# A nanobody against a methyltransferase THUMP domain

The target was the THUMP domain of tRNA (guanine(6)-N2)-methyltransferase from Thermus thermophilus.

Target sequence: EALGLRLAHHLVLFRARLLLSREDPLGALERAALALPWPELEGAGSFRVEARREGEHPFTSPEVERRVGEALHRAYGVPVDLKRPAVRVRVDVRGEEAFLGVQL

Starting nanobody, numbered sequentially: EVQLVESGGGLVQPGGSLRLSCAASGFTSSIASVGWFRQAPGQEREFVALIYMFIGFTDYEDSAKGRFTISRDNAKNTVYLQMNSLKPEDTGVYFCAARVFDLLFGEEKIYWGQGTQVTVSS

The two are predicted to dock like this:
Amino acid sequence: EALGLRLAHHLVLFRARLLLSREDPLGALERAALALPWPELEGAGSFRVEARREGEHPFTSPEVERRVGEALHRAYGVPVDLKRPAVRVRVDVRGEEAFLGVQL
Amino acid sequence: EVQLVESGGGLVQPGGSLRLSCAASGFTSSIASVGWFRQAPGQEREFVALIYMFIGFTDYEDSAKGRFTISRDNAKNTVYLQMNSLKPEDTGVYFCAARVFDLLFGEEKIYWGQGTQVTVSS
């Protein structure tokens, strides 16, 4: 079942929570994204990934967005549109935990 | 816990075909992806192909593209590797591996089968 979380001025439906690998955290995020179904991406005109981070990490938010975005683009064939995406995929990293979902 | 049993290996002539099977049992609903790896004598275990079980996305190492096809039968909890146009350099022990995505208190886990021998020789 998906996790429901509310952040600031947006509602986000989170579908996965994982503990990040210390060895390859970006790889862990990519694999998690590919392990989940994203019905919102099927037939979508465009999408983007938005990453949020709380705490110190050996990676940046743009690196997360690029890595997960490229993986979902390859898997679903949906073009990326950073300004006006039809679907916004969220990746929130809090300490050693990460949450993946869709912004409503 | 997940257990994996490989089968389908054997001796085949160059140009021949084999289909490997990886049958999963145990807590199989948690399997996120299954991959095939091979190990030739004196070499490190190398990636061959993988499939993400839920969405069906696949990836292959370069030399396997066009010759090997990974597929799944979710009803049987089994993943297949169809190997065509086999070459002597494809010889080795083929292992399947399952990556389990654990949402509770854990990181990803990897379970390995025991391997099946593939020999391509005249």

All structures and outcomes described here were computed predictions, untested by experiment.

## CDR3 along the target's strand

The first variant changed binder phenylalanine 105 to isoleucine, and predicted binding held. Phe105 had only grazed target Arg17 and Leu19, whereas Ile105 made a backbone hydrogen bond to Arg17. This brought no net advantage, so the starting design remained the template, the best design so far and the basis for the next variant.

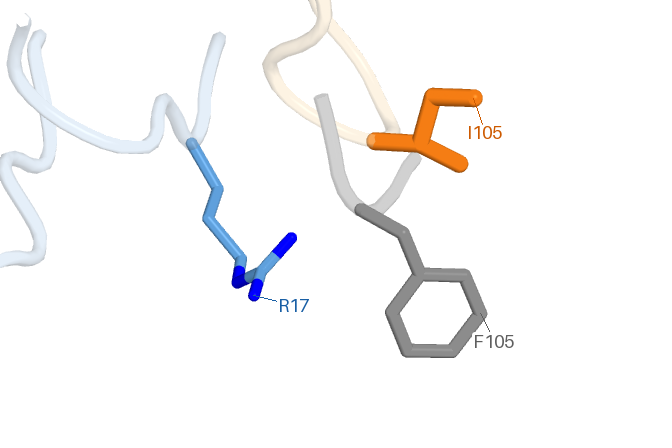
Phenylalanine 105 (gray, overlaid on the new pose) to isoleucine (orange), beside target Arg17 (blue). Throughout, dashed lines are the polar contacts of just the one model drawn; some don't hold up in repeat predictions, and the text doesn't count them.

Changing arginine 99 to tyrosine and leucine 103 to phenylalanine made predicted binding far weaker. Arg99 had rested against target Arg31, and Leu103 against target Ala16. The variant could not be placed reliably on the target, leaving no contacts to explain the loss, and it was dropped.

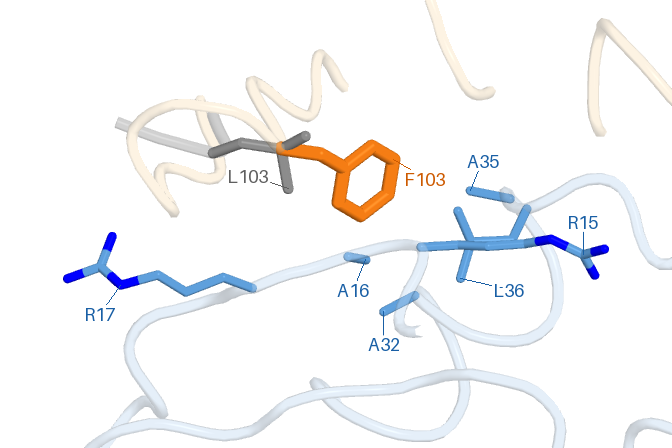
Leucine 103 to phenylalanine, with target Ala16, Ala32, Ala35 and Leu36.

The variant with leucine 103 to phenylalanine and isoleucine 110 to lysine was predicted to perform slightly better than the template, and replaced it. Phe103 reached beyond target Ala16 to Ala32 and Leu36, while position 110 made no lasting contact before or after. The larger ring plausibly covered more of the nonpolar surface between strand and helix, although neither change was tested alone.

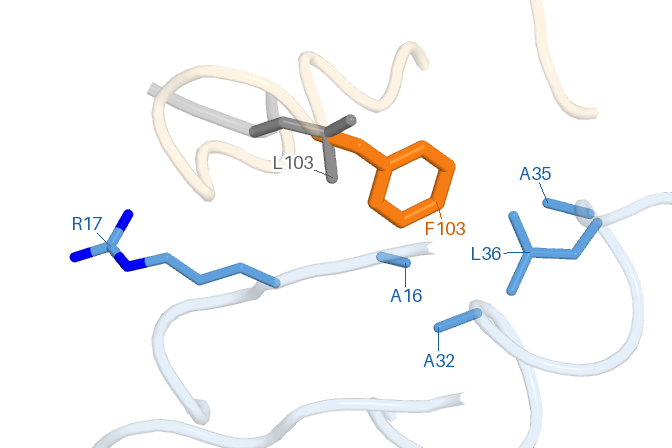
Leucine 103 to phenylalanine, with target Ala16, Arg17, Ala32 and Leu36.

## CDR2 and CDR3 on the target's helices

The computed effect of phenylalanine 57 to glutamate was unfavorable, and the template stayed. Phe57 had lain against target Leu34, Arg74 and Ala75; Glu57 kept only Arg74, forming a salt bridge while binder Asp59 lost its own to that residue. The change apparently gave up nonpolar packing merely to exchange one ion pair for another.

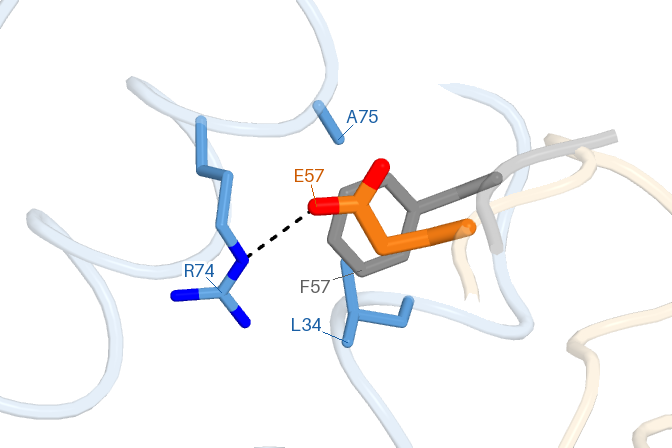
Phenylalanine 57 to glutamate, with target Leu34, Arg74 and Ala75.

When phenylalanine 101 was changed to isoleucine, predicted binding improved, giving a new template. Phe101 had touched target Arg31, Ala32 and Ala35, and Ile101 touched only Arg31. However, binder Phe103 gained contact with target Ala35 and a main-chain hydrogen bond with Arg17, and binder Ile55 reached target Tyr76. A smaller side chain at 101 may have let its neighbors settle more closely.

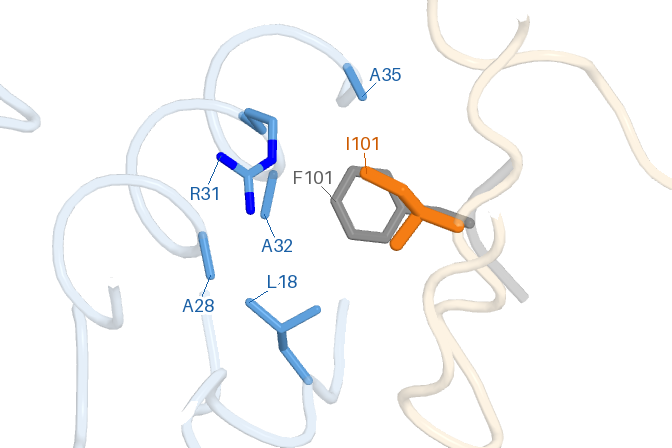
Phenylalanine 101 to isoleucine, with target Leu18, Arg31, Ala32 and Ala35.

Changing valine 34 to threonine and arginine 99 to tyrosine weakened predicted binding, and the pair was discarded. Binder position 34 had no stable target contact in either form, and Tyr99 lay against target Arg31 as Arg99 had. Elsewhere, binder Ile55 left target Tyr76, binder Leu104 lost its backbone hydrogen bond to target Arg17, and binder Asp59 approached the like-charged target Glu30. These shifts may have outweighed any relief of repulsion between the arginines.

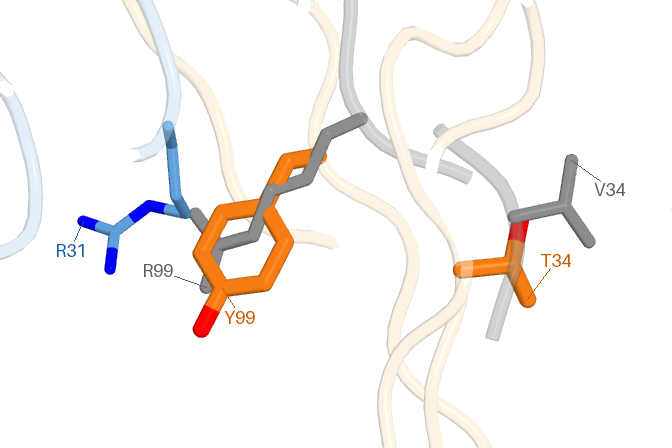
Arginine 99 to tyrosine and valine 34 to threonine, with target Arg31.

The variant combining alanine 32 to methionine, aspartate 59 to glutamine and phenylalanine 103 to threonine was predicted to perform worse than the template, which was kept. Met32 added packing against target Arg31 and Ala35, but Gln59 lost the salt bridge to target Arg74, and Thr103 retained none of the contacts of Phe103. A small polar residue probably suited that nonpolar patch poorly, though the blame could not be assigned to one change.

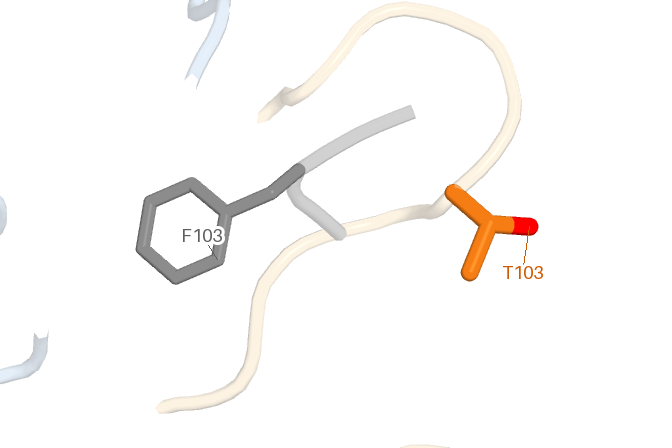
Phenylalanine 103 to threonine, with the earlier binder overlaid on the new pose.

## The strand and the surface from Arg31 to Pro37

On the current template, phenylalanine 105 to isoleucine was neutral for predicted binding and was not adopted. Both residues bonded to target Arg17 through the backbone, an interaction that demands no particular side chain.

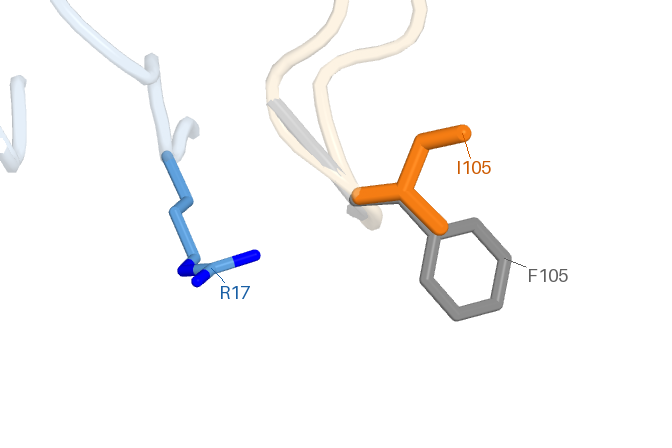
Phenylalanine 105 to isoleucine, with target Arg17.

With phenylalanine 54 to arginine, arginine 99 to tyrosine and phenylalanine 105 to isoleucine together, predicted binding improved slightly, and all three entered the template. Phe54 had touched only target Pro37, while the long Arg54 side chain also lay along Ala35 and Leu36. Tyr99 kept the contact with target Arg31 without a like charge, and Ile105 kept the backbone bond to target Arg17. Binder Tyr52 and Thr58 gained hydrogen bonds to target Glu30 and Arg74, respectively, as binder Phe103 and Leu104 lost theirs to Arg17. Tyr99 had appeared in two poorer variants, so its companions seemed to matter.

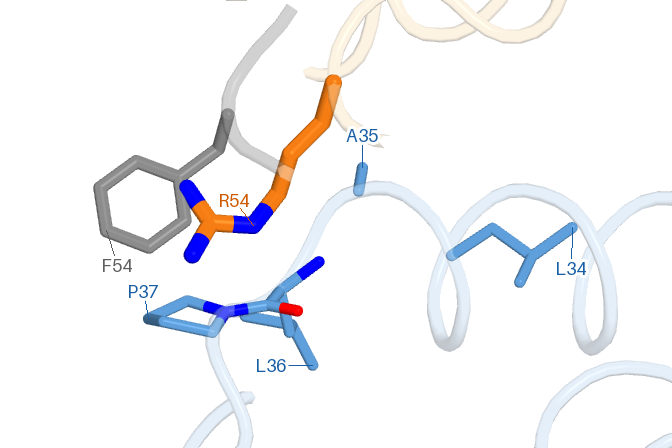
Phenylalanine 54 to arginine, with target Leu34, Ala35, Leu36 and Pro37.

Changing serine 33 to alanine made no appreciable difference to predicted binding, and the template stood. Ala33 settled against target Arg31, which Ser33 had only brushed, and binder Lys110 paired with target Glu23. Losses in CDR2, including the bond from binder Thr58 to target Arg74, may have offset these gains.

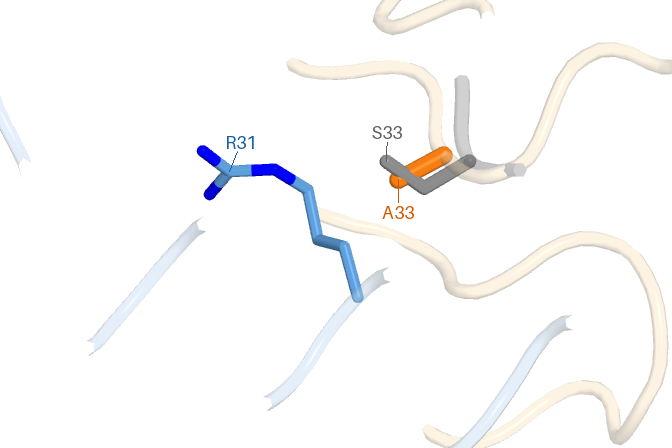
Serine 33 to alanine, with target Arg31.

The tyrosine 99 to glutamate variant was predicted to perform on par with the template and was set aside. A salt bridge replaced packing against target Arg31, while binder Arg54 lost contact with target Ala35 and Leu36. Charged groups must shed water to pair, which may also explain why the complementary charge earned nothing.

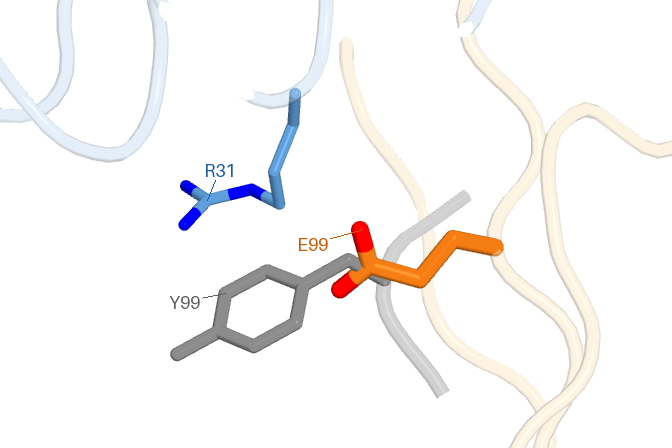
Tyrosine 99 to glutamate, with target Arg31.

The joint effect of aspartate 59 to glutamine and isoleucine 101 to valine was computed to be neutral, so neither was kept. Position 59 traded its salt bridge with target Arg74 for a hydrogen bond to Glu30. Ile101 had contacted target Arg31 and Ala32, whereas Val101 only skimmed Leu18 and Ala35. New hydrogen bonds from binder Arg54 and Phe103 possibly compensated.

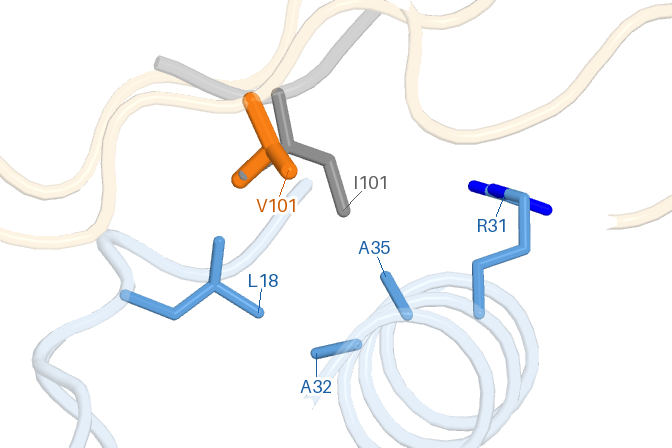
Isoleucine 101 to valine, with target Leu18, Arg31, Ala32 and Ala35.

When serine 33 to alanine was combined with valine 100 to serine and leucine 104 to arginine, predicted binding improved slightly, and this variant became the template. Ala33 again firmed up a marginal contact with target Arg31, while positions 100 and 104 had no persistent target contact before or after. Since Ala33 alone had been neutral, the contacts did not explain the gain.

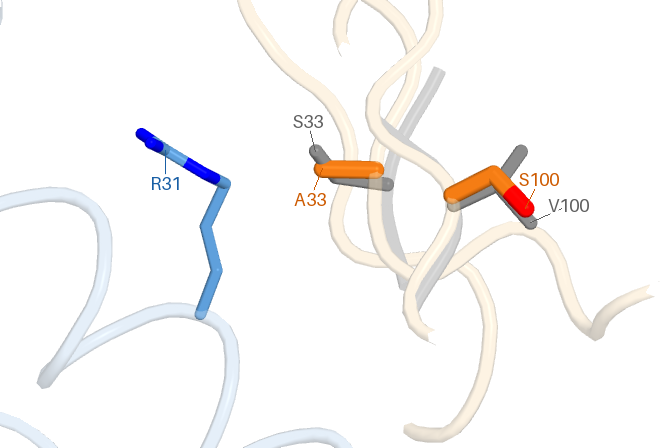
Serine 33 to alanine and valine 100 to serine, with target Arg31.

## Around target Leu34, Ala35 and Leu36

Changing phenylalanine 57 to isoleucine and phenylalanine 103 to leucine left predicted binding about the same, and the template was retained. Ile57 kept target Arg74 and exchanged Ala75 for Leu34. Leu103 kept target Leu36 but lost Ala16, Ala32 and Ala35, while binder Arg54 gained hydrogen bonds to target Leu36 and Tyr76. Nonpolar character may therefore have mattered more than an aromatic ring at both positions.

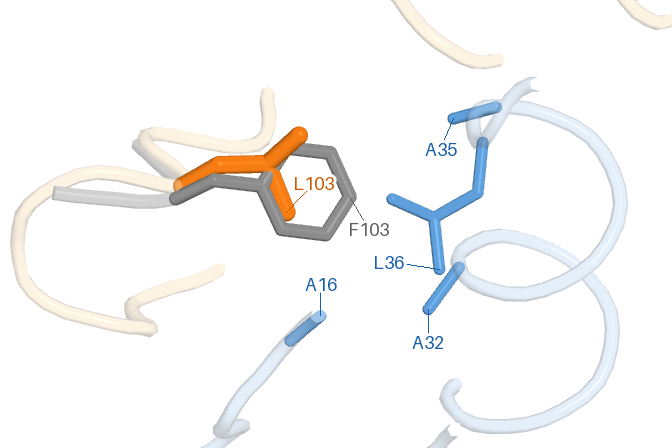
Phenylalanine 103 to leucine, with target Ala16, Ala32, Ala35 and Leu36.

The arginine 54 to isoleucine variant was predicted to match the template and did not replace it. Ile54 stayed against target Ala35 but lost Pro37, and binder Ile55 gained target Tyr76. A positive charge at 54 appeared dispensable.

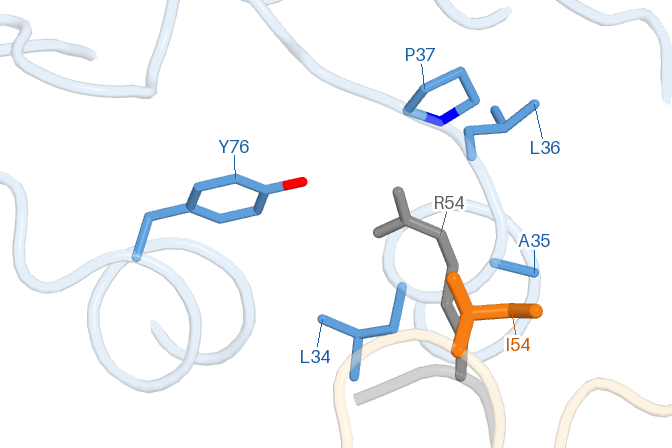
Arginine 54 to isoleucine, with target Ala35, Pro37 and Tyr76.

## The interface as a whole

The best design was the template carrying Ala33, Arg54, Tyr99, Ser100, Ile101, Phe103, Arg104, Ile105 and Lys110. It was predicted to bind far better than the starting nanobody, and its interface was modelled with confidence.

Final sequence: EVQLVESGGGLVQPGGSLRLSCAASGFTSSIAAVGWFRQAPGQEREFVALIYMRIGFTDYEDSAKGRFTISRDNAKNTVYLQMNSLKPEDTGVYFCAAYSIDFRIGEEKKYWGQGTQVTVSS

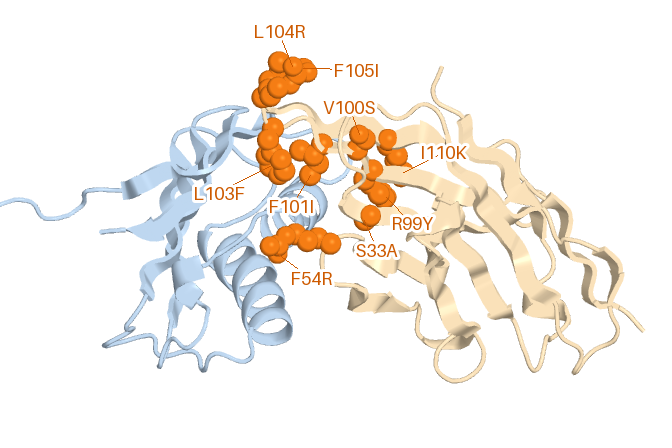
The final complex, with the target pale blue, the binder pale orange and the changed side chains as orange spheres.

The predictions favored nonpolar packing supported by polar contacts. In CDR3, this meant a sizable hydrophobic residue at 103, facing target Ala16, Ala32, Ala35 and Leu36, and an aliphatic residue smaller than phenylalanine at 101. In CDR2, Tyr52 and Ile55 covered target Leu34, and a hydrophobic residue at 57 lay against target Arg74. Binder Glu108 and Asp59 formed salt bridges with target Arg31 and Arg74, respectively, and the binder backbone at 105 and 106 bonded to target Arg17 and Leu19.

Binder positions 54, 99 and 105 accepted quite different side chains. The predictions disfavored trading the packing at 57 for a charge and, less certainly, placing a small polar residue at 103. A new salt bridge alone was no reason to expect stronger binding.